# A nanobody against a pyridoxamine 5'-phosphate oxidase domain protein

The starting design was a 120-residue nanobody directed at a pyridoxamine 5'-phosphate oxidase N-terminal domain-containing protein from Actinomycetota. All structures and changes in binding described here were predicted by computer, and none was measured in the laboratory.

Target sequence: MIDDTVKQLAQQPNFAALSTLMPDGRPQTHVMWVDADDEHLIINTELHRQKARNVERDPRVTVTVIDRENPYHYAEVRGHVVEVVRGDEARAHIDQLSQKYFGQDYDPANIQTERVILRIQPDEVHVR

Starting nanobody: EVQLVESGGGLVQPGGSLTLSCAASGFTDTKGYVAWYRQAPGKKRELVAGINYDGGLFYDDSVKGRFTISRDNAKNSVYLQMNSLRAEDTAVYYCARWWNKGSRGLRLVWGQGTLVTVSS

Backbone model:
Amino acid sequence: MIDDTVKQLAQQPNFAALSTLMPDGRPQTHVMWVDADDEHLIINTELHRQKARNVERDPRVTVTVIDRENPYHYAEVRGHVVEVVRGDEARAHIDQLSQKYFGQDYDPANIQTERVILRIQPDEVHVR
Amino acid sequence: EVQLVESGGGLVQPGGSLTLSCAASGFTDTKGYVAWYRQAPGKKRELVAGINYDGGLFYDDSVKGRFTISRDNAKNSVYLQMNSLRAEDTAVYYCARWWNKGSRGLRLVWGQGTLVTVSS
């Protein structure tokens, strides 16, 4: 079961910093939309993006979810990707995220390749 | 379908050694991510050691210097050499490997686990 604070932060329209490992071991960090279920943090991205290639090579990640109302309140989650989901589920999920953050379905003009879901299992959780 | 089978677990005294093996079948990509995890009684499953796609190795701090992960692509097998074993290393050890399902994505596949008990 995912930590309750992590789940609550990720299910609200907060932003997350996702860090993945480049081929040379340097971190790459981007600000992303985030989601969670009872077991995993969930990130939606595109198949061609460097972060998707990074996790295929090395699934270790850090996700920091920051409370939009109080930036001193955040959860740092060190974990690993356990699944990269393609197809209709990932396509439907980006609409769900877009509804959460913008109140409307995702603009398909912004899709260059294919949406994918990264399911992330927490290994360590640090809440402030 | 794909399958991972661990072997080599058993009872060993503190300071002893064991080699765990993980035989893979059905996988089409022999260079994908592989790792060993362990789960001690009452604890969550934790990452112990891994080999990334490029051959880079990583180890949890608690096992660094004592454990060595390796793979033999010809035998489609992954190994964990465990030296200087301690009571806290007692756990069920699982191997895990990326399974590339093509258009359906990637999934981390688990073996059934092999028990390692470190006790006098």

Residues are numbered sequentially along each chain, without an antibody numbering scheme. The nanobody's third binding loop, CDR3, ran along a target strand and the loop after it, with Leu108, Leu106 and Arg104 forming backbone hydrogen bonds to target Val82, Val84 and Arg86. Binder Trp98 lay between that strand and target Pro59, which also supported Tyr33 of CDR1. CDR2 covered target Arg57, Asp58 and Arg60, where a helix gave way to a loop and strand, and the framework reached target His80 and Asp123.

## 1. G105S

The G105S variant showed far poorer predicted binding than the start. Gly105 of CDR3 had only grazed target Val84 and Arg86, yet with serine the complex could not be modelled reliably. Glycine may have allowed a backbone shape or close approach that serine could not.

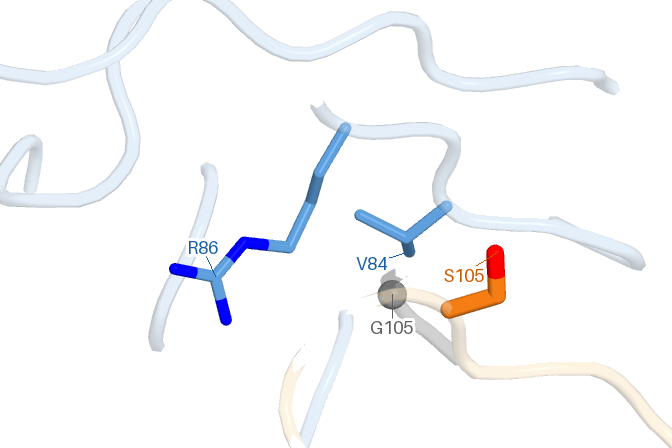
G105S is shown beside target Val84 and Arg86, with the old side chain in gray, the new in orange and target residues in blue. In every panel, a dashed line is a polar contact in that particular model; the text counts only contacts that most of the models share.

## 2. S103N

For the S103N variant, the predicted strength of binding persisted. Serine and asparagine at this CDR3 position both merely brushed target Arg86 and Gly87, suggesting that neither contributed much. The start remained the working design.

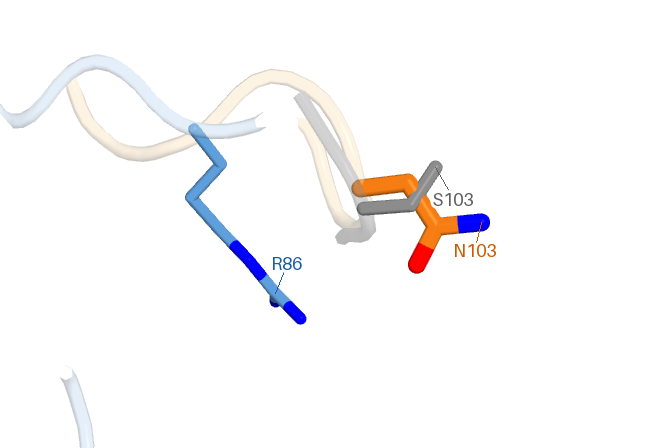
S103N is shown beside target Arg86.

## 3. F58H

The mutation F58H brought a predicted improvement in binding. Both the old and new CDR2 rings rested against target Arg60, so the contacts did not explain the gain, although a smaller, more polar ring may have suited this charged surface. His58 entered the working design.

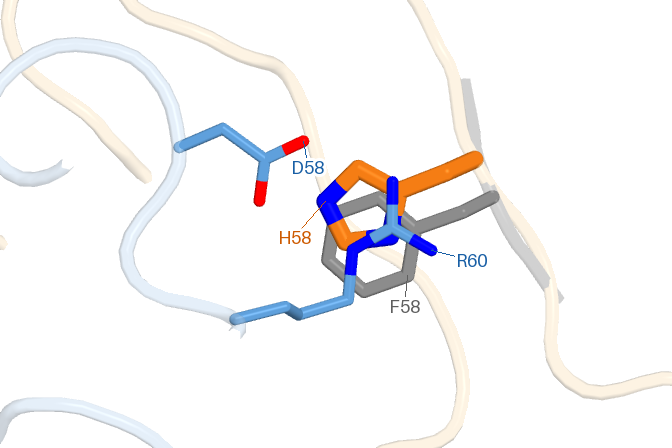
F58H is shown with target Asp58 and Arg60.

## 4. D54Q

The D54Q variant showed essentially unchanged binding in the prediction. Asp54 of CDR2 had formed a salt bridge with target Arg57. Neutral glutamine gave this up but lay against both Arg57 and target Pro23, so the charge pair appeared replaceable. The working design kept aspartate.

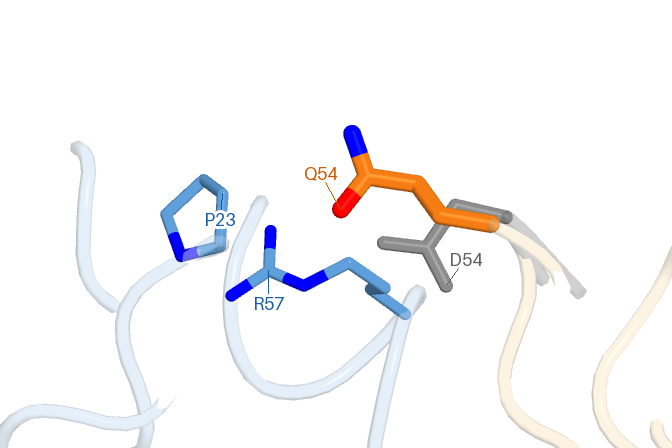
D54Q is shown with target Pro23 and Arg57.

## 5. Y33N

For the Y33N variant, computed binding strength shrank sharply. Binder Tyr33 had leaned on target Pro59, and with asparagine no dependable binding arrangement emerged. Aromatic rings pair well with proline, and a short amide probably could not supply the same surface.

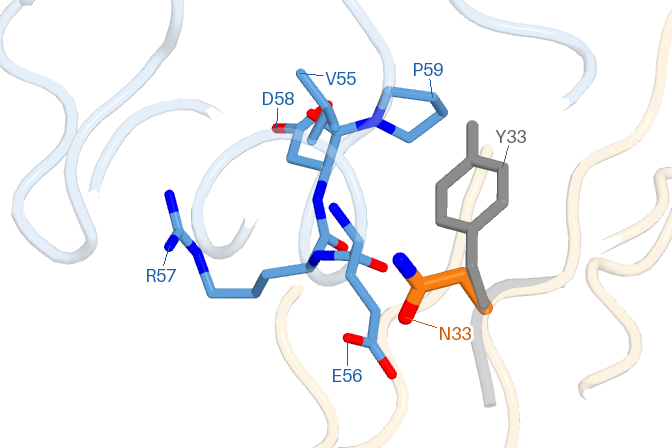
Y33N is laid onto the earlier design's pose, beside target residues Val55 to Pro59.

## 6. N100R/S103R

Two mutations, N100R/S103R, were made in CDR3, and the predicted outcome was a steep decline. Binder Asn100 had scarcely reached target Glu56. Arg100 formed a salt bridge with it, but also came near the positive charge of target Arg86. Binder Arg103 only skimmed Arg86, and neighbouring Gly102 lost its backbone hydrogen bond to that residue. Repulsion and a disturbed loop may have outweighed the new bridge, though neither mutation was tested alone.

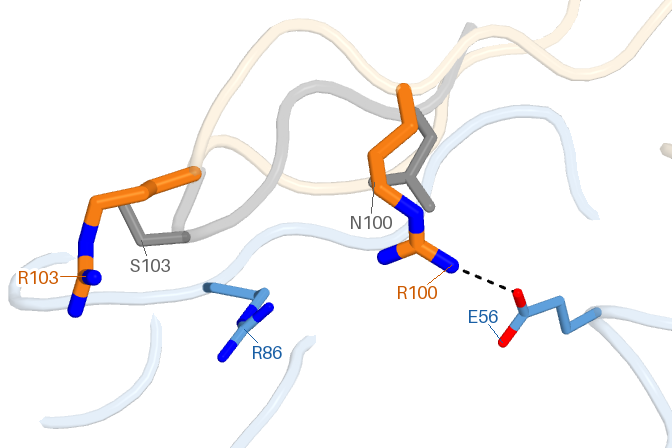
N100R/S103R is shown with target Glu56 and Arg86.

## 7. Y53V

The Y53V variant showed about the same modelled binding as the working design. Valine preserved this CDR2 position's packing against target Arg57, but not the hydrogen bond between their backbones. Neither that bond nor the ring seemed essential, and the mutation was not carried forward.

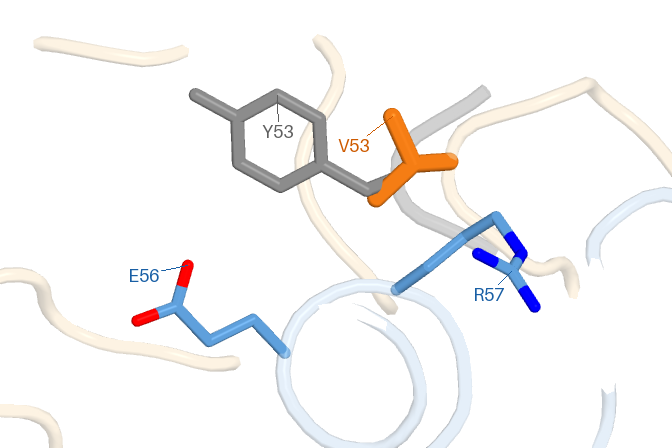
Y53V is shown near target Glu56 and Arg57.

## 8. Y33L

With Y33L, the expected strength of binding fell greatly. The ring that had covered target Pro59 was gone, and the nanobody could no longer be placed with confidence. Since both leucine and asparagine fared badly, the site probably needed tyrosine's flat shape or reach, beyond mere hydrophobicity.

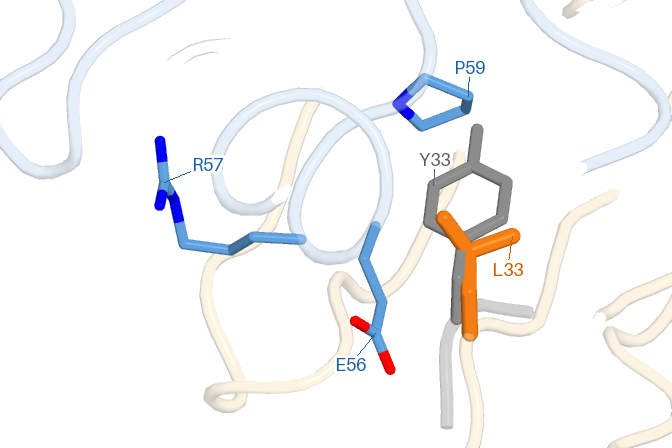
Y33L is shown with target Glu56, Arg57 and Pro59.

## 9. N52Y/L106V

The double mutation N52Y/L106V led to a large predicted decline. Asn52 of CDR2 had sat against target Arg57 and Asp58, and Leu106 of CDR3 against target Glu56 and Val84. The variant yielded no trustworthy complex. Tyrosine may have crowded the first site, or valine underfilled the second, but their effects could not be separated.

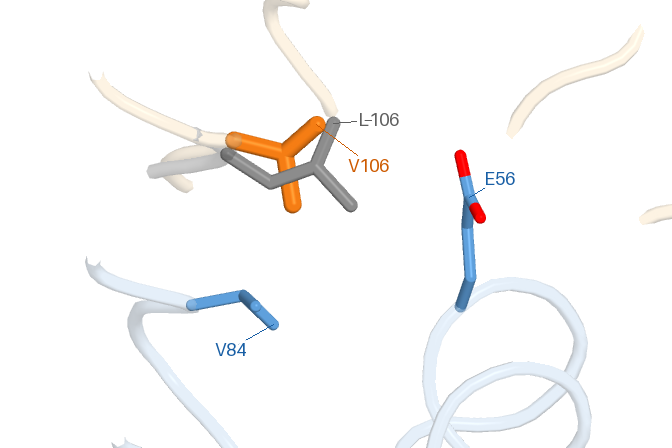
The L106V mutation of the pair is shown with target Glu56 and Val84.

## 10. L106H

The L106H variant showed poorer predicted binding. Histidine kept the backbone bond to target Val84 and the contact with target Glu56, to which it added a hydrogen bond. However, it lost leucine's packing against Val84. The polar gain apparently did not repay the loss of nonpolar contact.

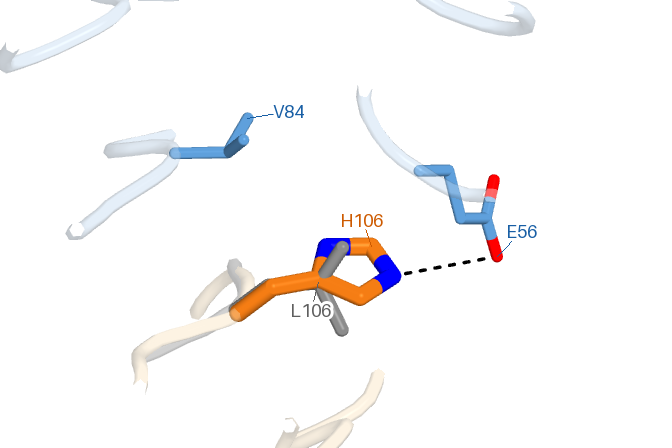
L106H is shown with target Glu56 and Val84.

## 11. W98G

For the W98G variant, modelled binding weakened drastically. In the working design, Trp98 had donated a hydrogen bond to the backbone of target Glu56 and nestled against that residue and target Pro59, Val81 and Val82. Glycine left the binding mode uncertain, probably because the large ring had joined the helix end and the strand into one contact surface.

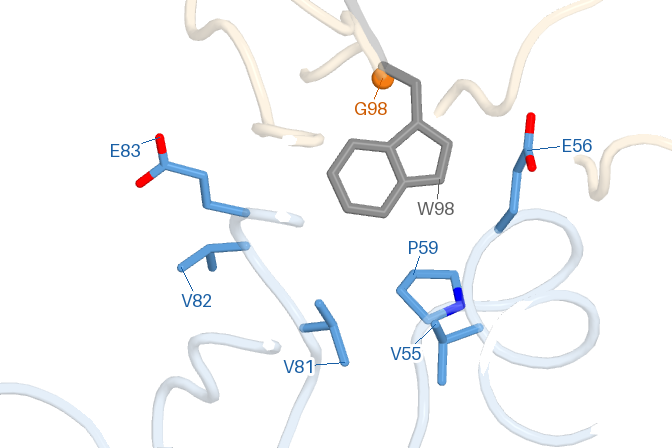
W98G is laid onto the earlier design's pose, among target Val55, Glu56, Pro59, Val81, Val82 and Glu83.

## 12. D54F

The binder received D54F, and the computed outcome was a severe decline. Phenylalanine touched target Pro23 and Arg57 without aspartate's salt bridge, while binder Trp98 gained a hydrogen bond to the backbone of target Val55. Glutamine had lost the same bridge harmlessly, so the likelier cause was a bulky hydrophobic ring in a polar setting.

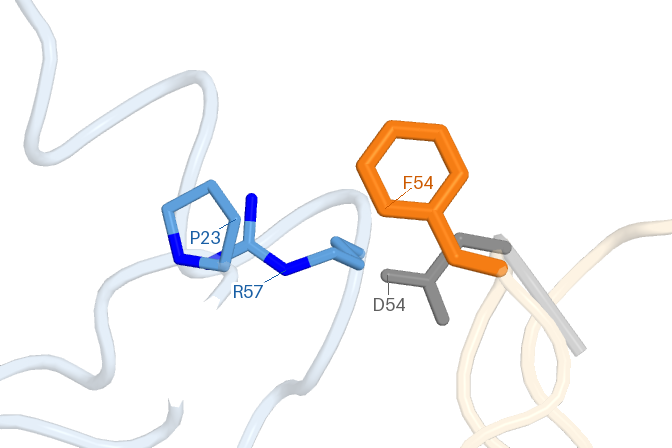
D54F is shown with target Pro23 and Arg57.

## 13. L106I

The L106I variant showed weaker binding in the prediction, although isoleucine retained leucine's contacts with target Glu56 and Val84. Elsewhere, binder His58, Trp98 and Asn100 gained hydrogen bonds to target Arg60, the Val81 backbone and Glu56, respectively. Binder Asn52 parted from target Asp58, and binder Tyr53 lost its packing and backbone bond with target Arg57. Branching nearer the backbone may have shifted the fit, but these mixed changes offered no clear explanation.

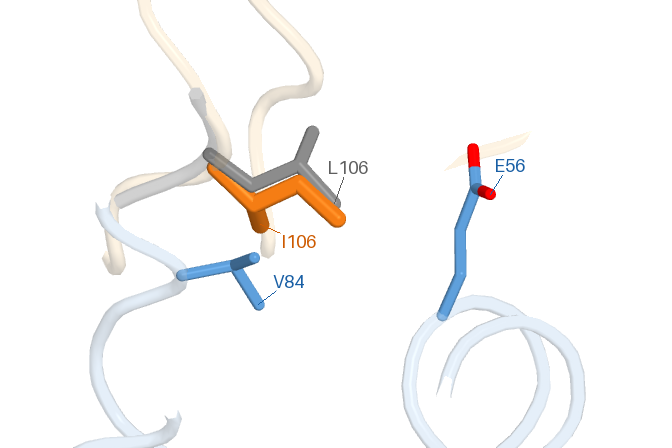
L106I is shown with target Glu56 and Val84.

## 14. V34S

For the V34S variant, the predicted strength of binding grew. Neither residue at this CDR1 position made lasting contact with the target, so the effect was presumably indirect, perhaps through the seating of the loops. Binder His58 gained a hydrogen bond to target Arg60, while binder Trp98 bonded to the backbone of target Val55 and met target Glu83. The same CDR2 contacts disappeared as with L106I, suggesting that their loss alone had not caused that decline. Ser34 joined the working design.

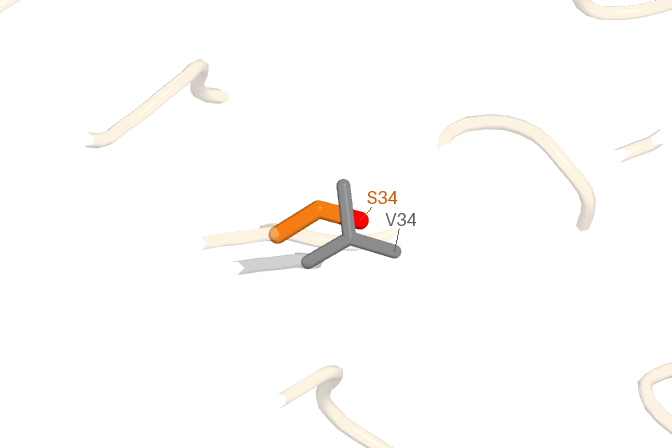
V34S is shown with no target residue close enough to be drawn.

## 15. Y53R

The mutation Y53R produced an improvement in computed binding. By this stage binder Tyr53 only grazed target Arg57, and arginine found no steady partner, leaving the gain unexplained by contacts. Arg53 was carried forward.

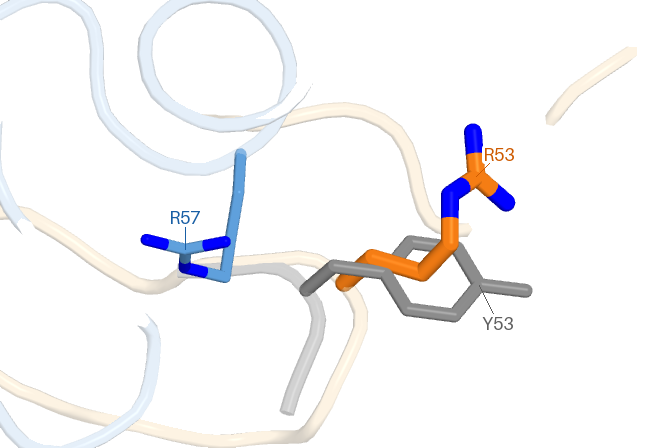
Y53R is shown near target Arg57.

## 16. N52A/L106Y

The N52A/L106Y variant showed better predicted binding. Alanine, like asparagine, lay against target Arg57, and tyrosine preserved leucine's packing against target Glu56 and Val84 and the backbone bond to Val84. Relative to the working design, binder Arg53 gained a salt bridge with target Glu56, and binder Asp54 regained its packing and salt bridge with target Arg57. Binder Trp98 lost contact with target Glu83. The small alanine may have let CDR2 settle against the helix, but neither mutation could be credited alone. Both were kept.

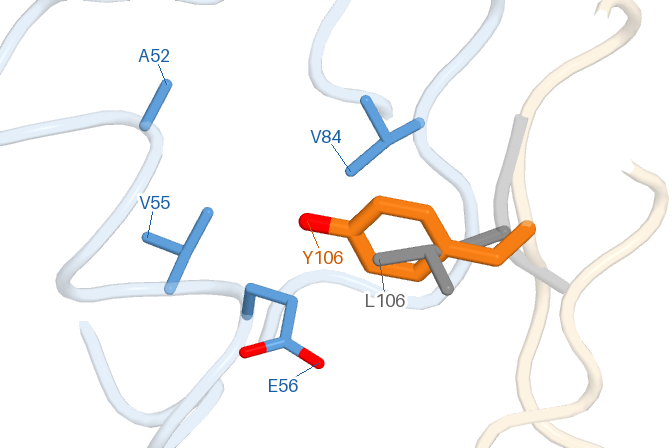
The L106Y mutation of the pair is shown with target Ala52, Val55, Glu56 and Val84.

## The final design and the target's preferences

The best design overall carried V34S/N52A/Y53R/F58H/L106Y. It was predicted to bind far better than the start, with a confidently modelled interface.

Final nanobody: EVQLVESGGGLVQPGGSLTLSCAASGFTDTKGYSAWYRQAPGKKRELVAGIARDGGLHYDDSVKGRFTISRDNAKNSVYLQMNSLRAEDTAVYYCARWWNKGSRGYRLVWGQGTLVTVSS

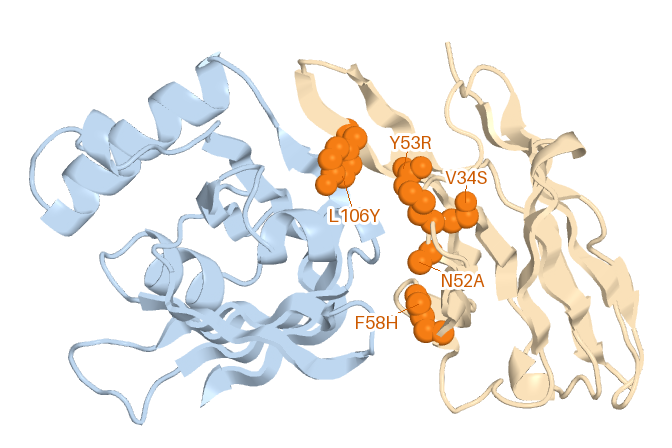
The whole final complex is shown with the target in pale blue, the binder in pale orange and the side chains that differ from the start as orange spheres.

The predictions favored a binder that paired its CDR3 backbone with target Val82, Val84 and Arg86, kept glycine at 105, and set the aromatic rings of Tyr33 and Trp98 against target Pro59. Binder position 106 did best with a side chain spanning target Glu56 and Val84, either leucine or, together with Ala52, tyrosine. Around the target's charged patch of Glu56, Arg57 and Arg60, they favored a largely polar CDR2, with Arg53, aspartate or glutamine at 54, and His58, aided indirectly by Ser34 in CDR1.

They disfavored asparagine or leucine at binder position 33, removal of the Trp98 ring, serine at 105, phenylalanine at 54, and histidine or isoleucine at 106, as well as the pairs N52Y/L106V and N100R/S103R. An added hydrogen bond or salt bridge did not ensure better predicted binding, particularly when it came with lost packing or a nearby like charge.